The target is a bacterial EVE domain-containing protein, possibly a single domain of it, and the binder is a 64-residue minibinder with two helices joined by a loop.

Target sequence: MNYWLMKSEPDVFGIEHLKKMPKKTEHWDGVRNYQARNMMRDDMKKGDMVFFYHSNCKEPGIVGLMEVVREGYPDHTAFNPEEKYYDPKSDPDNPRWIMVDIRYKRMTKRLISLQELKEYKSLEDCPLVRKGNRLSIMPFTKKQWDFILGREDKKPA

Starting binder sequence: MSKALQLVLRFIKSKRDDTDWRNEIVRDGDANEKTLKRLDKSIAFSKFMIKHYFKRYLRELAAQ

Predicted starting complex, target first:
Amino acid sequence: MNYWLMKSEPDVFGIEHLKKMPKKTEHWDGVRNYQARNMMRDDMKKGDMVFFYHSNCKEPGIVGLMEVVREGYPDHTAFNPEEKYYDPKSDPDNPRWIMVDIRYKRMTKRLISLQELKEYKSLEDCPLVRKGNRLSIMPFTKKQWDFILGREDKKPA
Amino acid sequence: MSKALQLVLRFIKSKRDDTDWRNEIVRDGDANEKTLKRLDKSIAFSKFMIKHYFKRYLRELAAQ
Repeated sequence: MNYWLMKSEPDVFGIEHLKKMPKKTEHWDGVRNYQARNMMRDDMKKGDMVFFYHSNCKEPGIVGLMEVVREGYPDHTAFNPEEKYYDPKSDPDNPRWIMVDIRYKRMTKRLISLQELKEYKSLEDCPLVRKGNRLSIMPFTKKQWDFILGREDKKPA
Repeated sequence: MSKALQLVLRFIKSKRDDTDWRNEIVRDGDANEKTLKRLDKSIAFSKFMIKHYFKRYLRELAAQ
């Protein structure tokens, strides 16, 4: 089992939107970064656990947990000119972009903010808090996952 | 099995899974227009890719 974090803007598609979806499940489409695409295509497996992270908002941070329920497959929105993340170079013989399906598991007991996460020495090697890292999808070690999840019952430092 | 035929089978499964998902939400009364449209776009894409890779498979057979 692998552990991940995926970023989404709450005004576009936040944890509350996912919670209200039929079967609490949605396509995670629109990823247009090759490094993130490679993780979804090659490394992400059904049953993997994922932190839902709210980005580009007033209080960015981890707000919930979701599960990968369908492994990487071609992102159809890349082929449709009406879609926000349309890629006019899309080739049916070599689909460039990948999506997974994710299912809501639960909210965290509280927001675990980016500001708080940056204060923990045990997370200094975590991609989320590294300067210059712009990835919207990133892996966590089990140790990092368990540490972060253990903050739910603690007051922010 | 040829790679083209493997891809046909993968997209047949994708189409089936999305169709089953769509039928479940309609039957259960959970449907909304936005969700159905997204599933229909995904299903339409799978239909296109099935046809695309099946044509490729037939061309490969004819070249043997």

The target site is made mostly of loops, with a few strand and helix residues. It offers prolines (P22, P74, P92, P95), aromatic rings (H27, Y73, H76, F79) and charged side chains (K23, E26, R70, D93).

All structures and outcomes here are computed predictions, with no experimental confirmation. Each mutant is made from, and ranked against, the best variant so far, called the working design. At first this is the starting binder, which cannot be placed reliably on the target.

## Mutant 1: position 25

Problem: The mutation is I to Q at position 25, in the binder's first helix, where the isoleucine's contacts are uncertain. What does a polar amide do here?

Solution: It gives a predicted loss, and the starting binder stays. The placement remains uncertain, so contacts cannot explain the result.

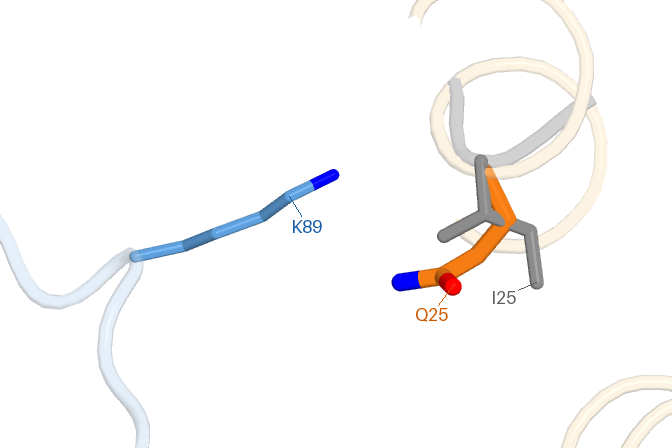
I to Q at position 25 near target K89, with the old binder overlaid on the new pose, the old side chain gray, the new one orange and the target blue. These views use one predicted model apiece and draw its polar contacts as dashes; the text counts only contacts that most of the models share.

## Mutant 2: position 25 again

Problem: I to M at position 25 keeps the side chain hydrophobic but removes its branch. How does a more flexible residue fare?

Solution: Methionine is predicted to be deleterious, and I25 stays. Neither replacement matches isoleucine, though without a dependable pose the reason is unknown.

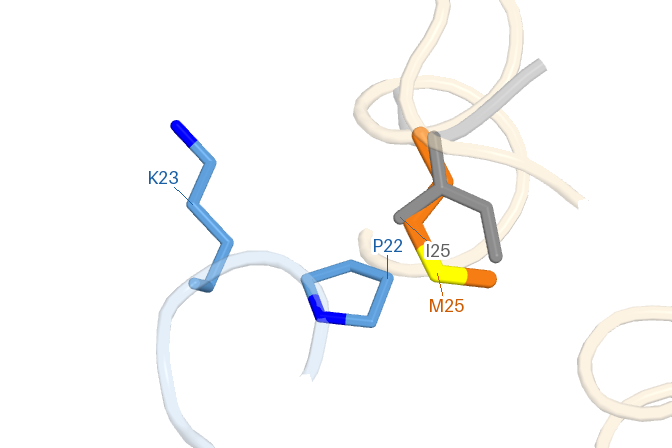
I to M at position 25, with target P22 and K23.

## Mutant 3: position 45

Problem: F to L at position 45 removes an aromatic ring, whose partners are uncertain, from the binder's second helix. What follows?

Solution: The mutation is computed to be unfavorable and is dropped. Leucine offers less surface, but no trustworthy interface shows whether that matters.

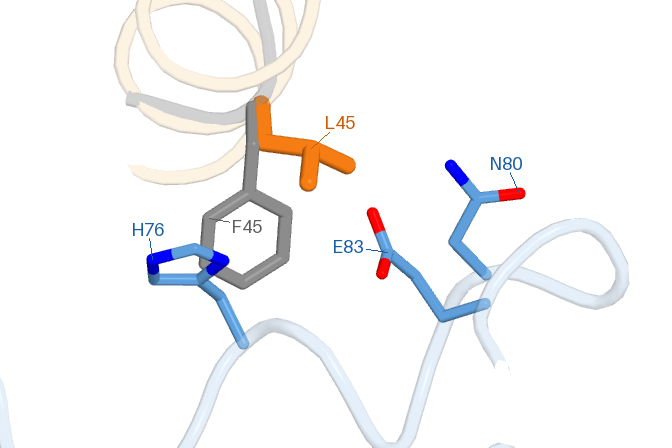
F to L at position 45, with the old binder overlaid on the new pose near target H76, N80 and E83.

## Mutant 4: position 32

Problem: N to L at position 32 puts a hydrophobic residue in the binder's loop, where no contacts can yet be assigned. What is the effect?

Solution: The result is a predicted loss, so N32 remains. The pose is still unsettled. Asparagine often suits turns better than leucine, but that is only a possible explanation.

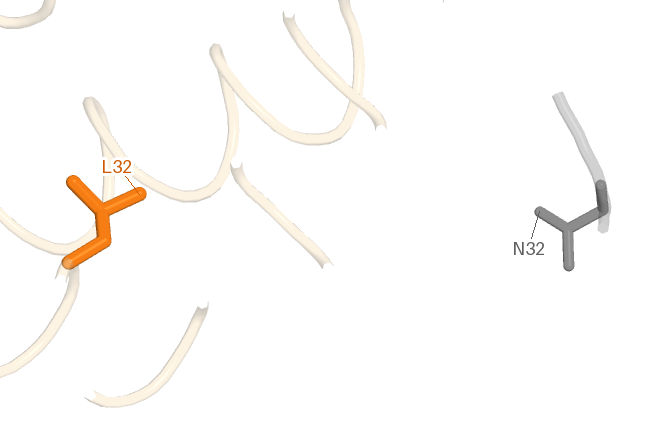
N to L at position 32, with the old binder overlaid on the new pose and no target residue near enough to draw.

## Mutant 5: positions 42, 52 and 53

Problem: The binder's second helix, still without defined contacts, takes S to Y at position 42, H to I at position 52 and Y to W at position 53. How does this more hydrophobic set compare?

Solution: It is predicted to be deleterious, and none of it is kept. No reliable pose emerges, and the loss cannot be assigned to one mutation.

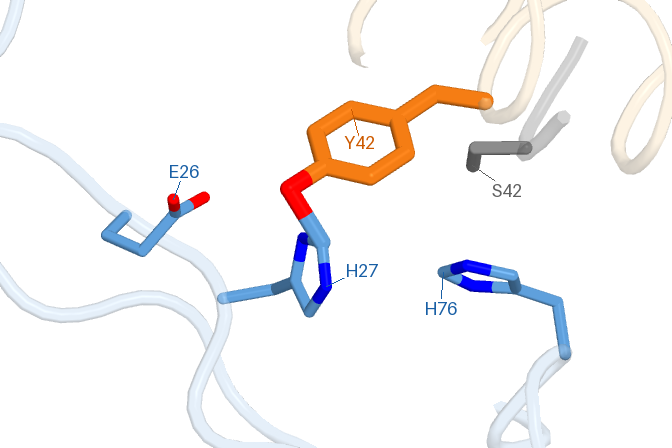
S to Y at position 42, with target E26, H27 and H76.

## Mutant 6: position 14

Problem: S to V at position 14 replaces a small polar residue of uncertain contacts in the binder's first helix. What does a branched, nonpolar one do?

Solution: Valine brings a predicted gain and enters the working design. The binder now has a credible pose, with V14 resting against target R70 and Y73. The added carbon surface probably suits the tyrosine ring and the arginine's aliphatic stem.

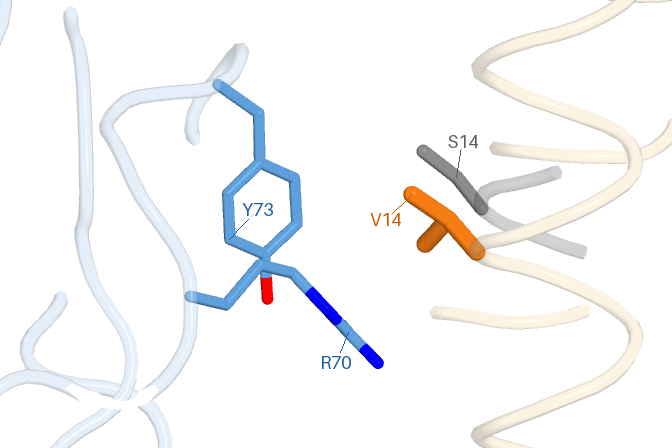
S to V at position 14, with target R70 and Y73.

## Mutant 7: glutamine at 14

Problem: Binder V14 lies against target R70 and Y73. What happens with the longer, polar side chain of V to Q at position 14?

Solution: The mutation is predicted to be neutral, and V14 stays. Q14 retains only the Y73 contact. Binder R38 and R56 gain packing with target H27 and D93, while binder R10, D17 and S42 lose contacts. Apparently a side chain here can be polar if it reaches Y73.

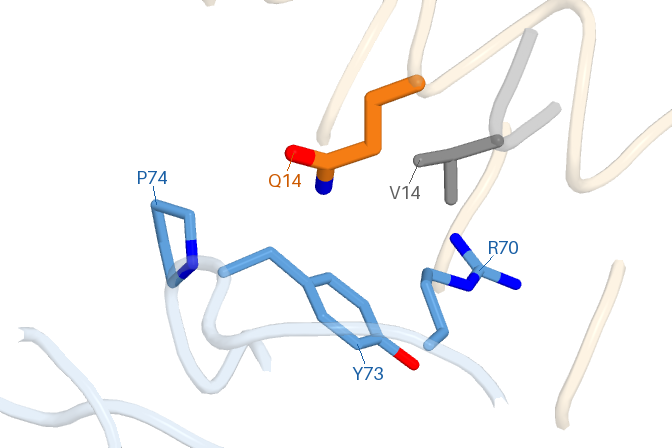
V to Q at position 14, with target R70, Y73 and P74.

## Mutant 8: position 42

Problem: Binder S42, in the second helix, sits against target H76. S to G at position 42 removes the side chain altogether. How does the design respond?

Solution: There is a large predicted gain, and G42 is carried forward. Glycine only grazes H76. Binder W21 now meets target D101, and binder D30 hydrogen-bonds to the backbone of target K23, although some contacts with target R70 and E71 disappear. Glycine usually costs helix stability, so the likely benefit is room for the helix to settle beside H76.

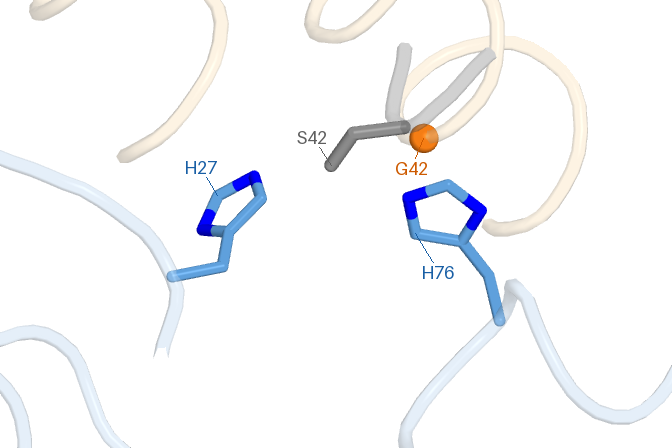
S to G at position 42, with target H27 and H76.

## Mutant 9: proline at 14

Problem: Binder V14 now leans on target Y73 alone. What comes of V to P at position 14, a nonpolar residue of similar size?

Solution: Proline is computed to be strongly unfavorable and is rejected. It hardly reaches target R70 and Y73, though binder I25 gains contact with target K23. Proline lacks the backbone amide hydrogen that valine and glutamine both supply, so it probably distorts the helix.

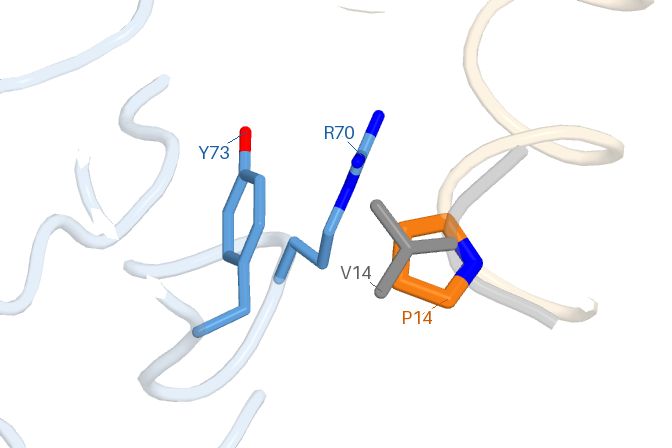
V to P at position 14, with target R70 and Y73.

## Mutant 10: position 17

Problem: Binder D17, in the first helix, only brushes target R70. D to E at position 17 extends the same charge by one carbon. What does that change?

Solution: The predicted ranking hardly moves, so D17 stays. E17 forms a salt bridge with R70, and binder R10 bonds to the backbone of target E71. However, binder D18 approaches the like charge of target D101, and binder W21 and D30 lose contacts. These effects may cancel.

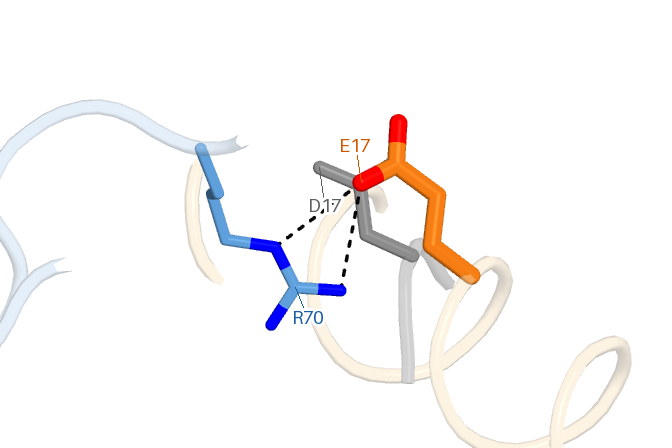
D to E at position 17, with target R70.

## Mutant 11: position 52

Problem: Binder H52, in the second helix, lies against target P92 and hydrogen-bonds to D93. How does H to A at position 52, a small helix-forming residue, compare?

Solution: A large predicted loss results, and H52 is retained. Alanine makes no lasting target contact. Binder W21 also loses several partners, despite new contacts from binder K3, R10 and V14. Histidine probably anchors this end by offering both a ring for the proline and a donor for the aspartate.

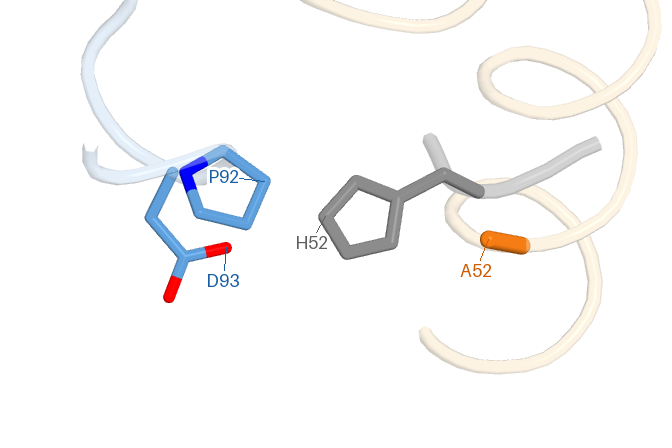
H to A at position 52, with target P92 and D93.

## Mutant 12: position 21

Problem: Binder W21, in the first helix, touches target T25, E26, H27 and D101. What does the smaller ring of W to F at position 21 do?

Solution: It is predicted to be beneficial, and F21 joins the working design. The ring lies against target K23 and T25. Binder V14 gains a backbone hydrogen bond to target R70, while binder D30 and R38 settle against target K23 and H27, respectively. Less bulk may let the surrounding interface fit more closely.

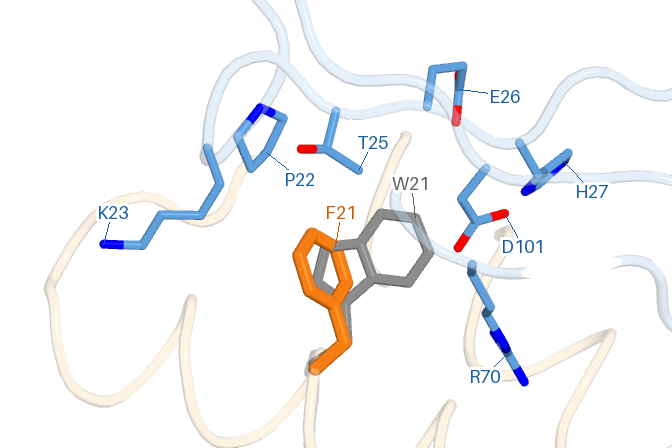
W to F at position 21, with target residues including K23, T25, E26, H27 and D101.

## Mutant 13: positions 35, 38 and 45

Problem: In the second helix, binder T35 touches target P22, binder R38 pairs with target E26 and rests on H27, and binder F45 meets target H76 and F79. What follows from T to E at position 35, R to N at position 38 and F to T at position 45?

Solution: The set is predicted to be strongly deleterious and is discarded. The binder can no longer be placed with confidence. Removing a salt bridge and aromatic packing together is a plausible cause, but the individual effects are not separated.

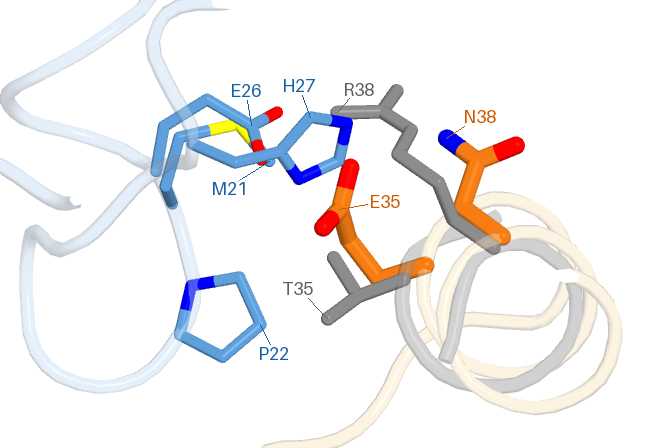
T to E at position 35 and R to N at position 38, with target M21, P22, E26 and H27.

## Mutant 14: position 56

Problem: Binder R56, in the second helix, lies against target D93 and forms a salt bridge with it. Does R to K at position 56 alter the ranking?

Solution: Lysine is computed to be about equivalent, and R56 stays. K56 keeps the salt bridge without the packing, suggesting that either long, positive side chain serves here.

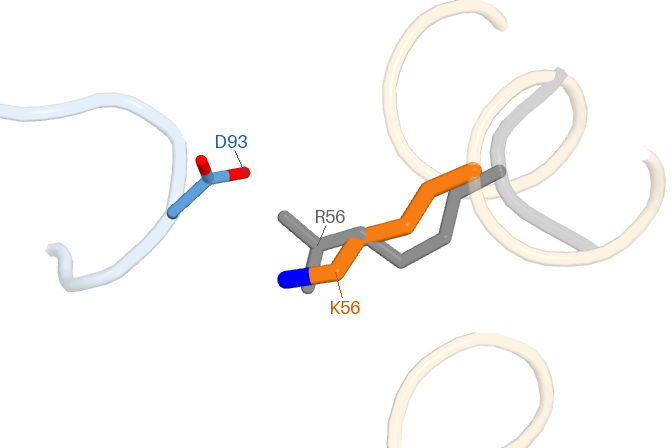
R to K at position 56, with target D93.

## Mutant 15: position 17 again

Problem: With F21 now in the binder, D17 still scarcely reaches target R70. How does D to E at position 17 fare in this setting?

Solution: Again it is predicted to be neutral and is not adopted. E17 adds packing and a salt bridge with R70, and binder R10 bonds to the backbone of target G72, but binder N32 leaves target P22. A surface salt bridge may only just repay the cost of displacing water.

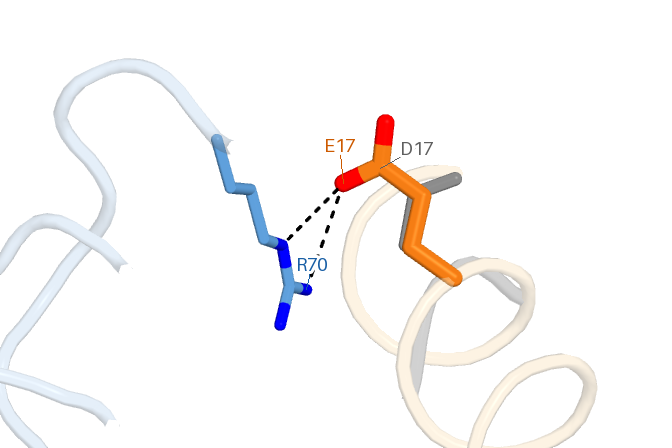
D to E at position 17, beside target R70.

## Mutant 16: position 28

Problem: Binder D28, late in the first helix, rests against target K23 and pairs with its charge. What does D to E at position 28 do?

Solution: Neither gain nor loss is predicted, so D28 remains. E28 keeps the salt bridge and binder E24 adds another to K23, while binder positions 28 and 30 stop packing there. The extra charge pairing seems to balance the looser fit.

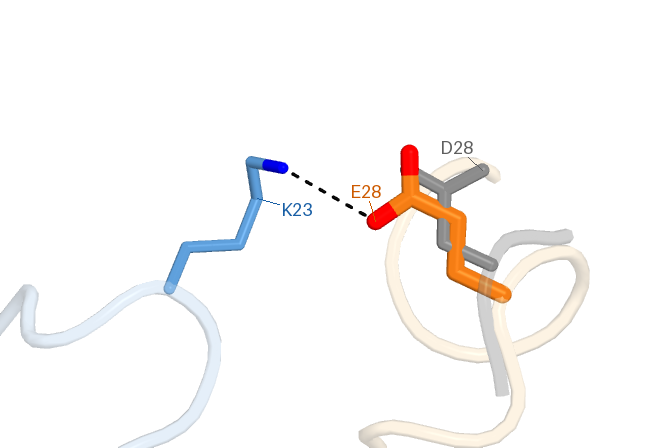
D to E at position 28, with target K23.

## Mutant 17: positions 17, 22 and 53

Problem: Binder D17 skims target R70, binder R22 in the first helix has no persistent target partner, and binder Y53 in the second hydrogen-bonds to the backbone of target P92 and D93. What comes of D to E at position 17, R to Y at position 22 and Y to N at position 53?

Solution: The combination is computed to be favorable, and all three are kept. E17 packs and forms a salt bridge with R70, Y22 makes no stable contact, and N53 keeps the bond to P92. Binder L7 gains packing with target P95, and binder R56 trades its salt bridge with D93 for a bond to that residue's backbone. E17 alone is neutral, so the gain probably involves the other mutations or their interplay with it.

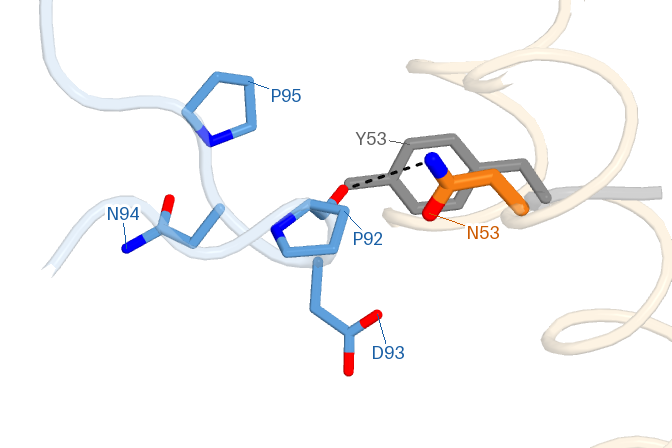
Y to N at position 53, with target P92, D93, N94 and P95.

## What the predictions favor

Mutant 17 is the best design overall, with a confidently modelled interface and a large predicted gain over the start. It carries V14, E17, F21, Y22, G42 and N53.

Final binder sequence: MSKALQLVLRFIKVKREDTDFYNEIVRDGDANEKTLKRLDKGIAFSKFMIKHNFKRYLRELAAQ

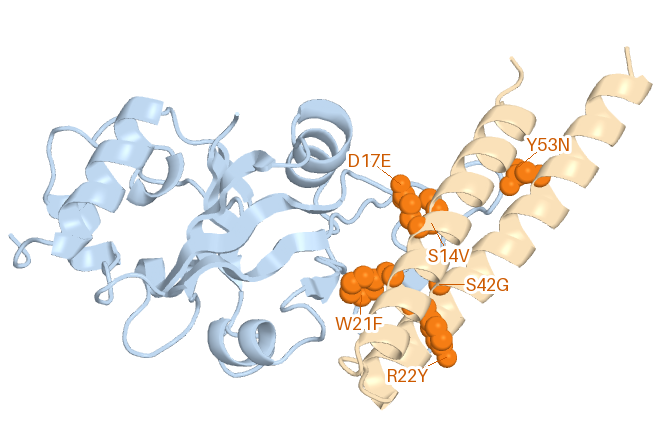
The final complex, with the target pale blue, the binder pale orange and side chains that differ from the start as orange spheres.

Along the binder's first helix, the predictions favor a residue at 14 that reaches target Y73, either valine or glutamine, and phenylalanine over tryptophan at 21. Acidic residues at 17, 18 and 28 pair with target R70 and K23, although lengthening 17 or 28 alone brings no predicted gain. Binder L7, R10 and F11 cover target P95 and P74. Binder I25 and the loop's N32 meet target P22, and both outrank their tested replacements.

Along the second helix, the predictions favor glycine at 42, phenylalanine at 45 against target H76 and F79, and histidine at 52 against target P92 and D93. Arginine at 38 complements target E26, and either arginine or lysine at 56 suits target D93.

The changes to avoid in the binder are proline at 14, loss of the ring at 45 or 52, and replacing the contact residues at 35, 38 and 45 together. Overall, this target is predicted to reward a close fit around its prolines and aromatic rings more than added bulk or extra salt bridges.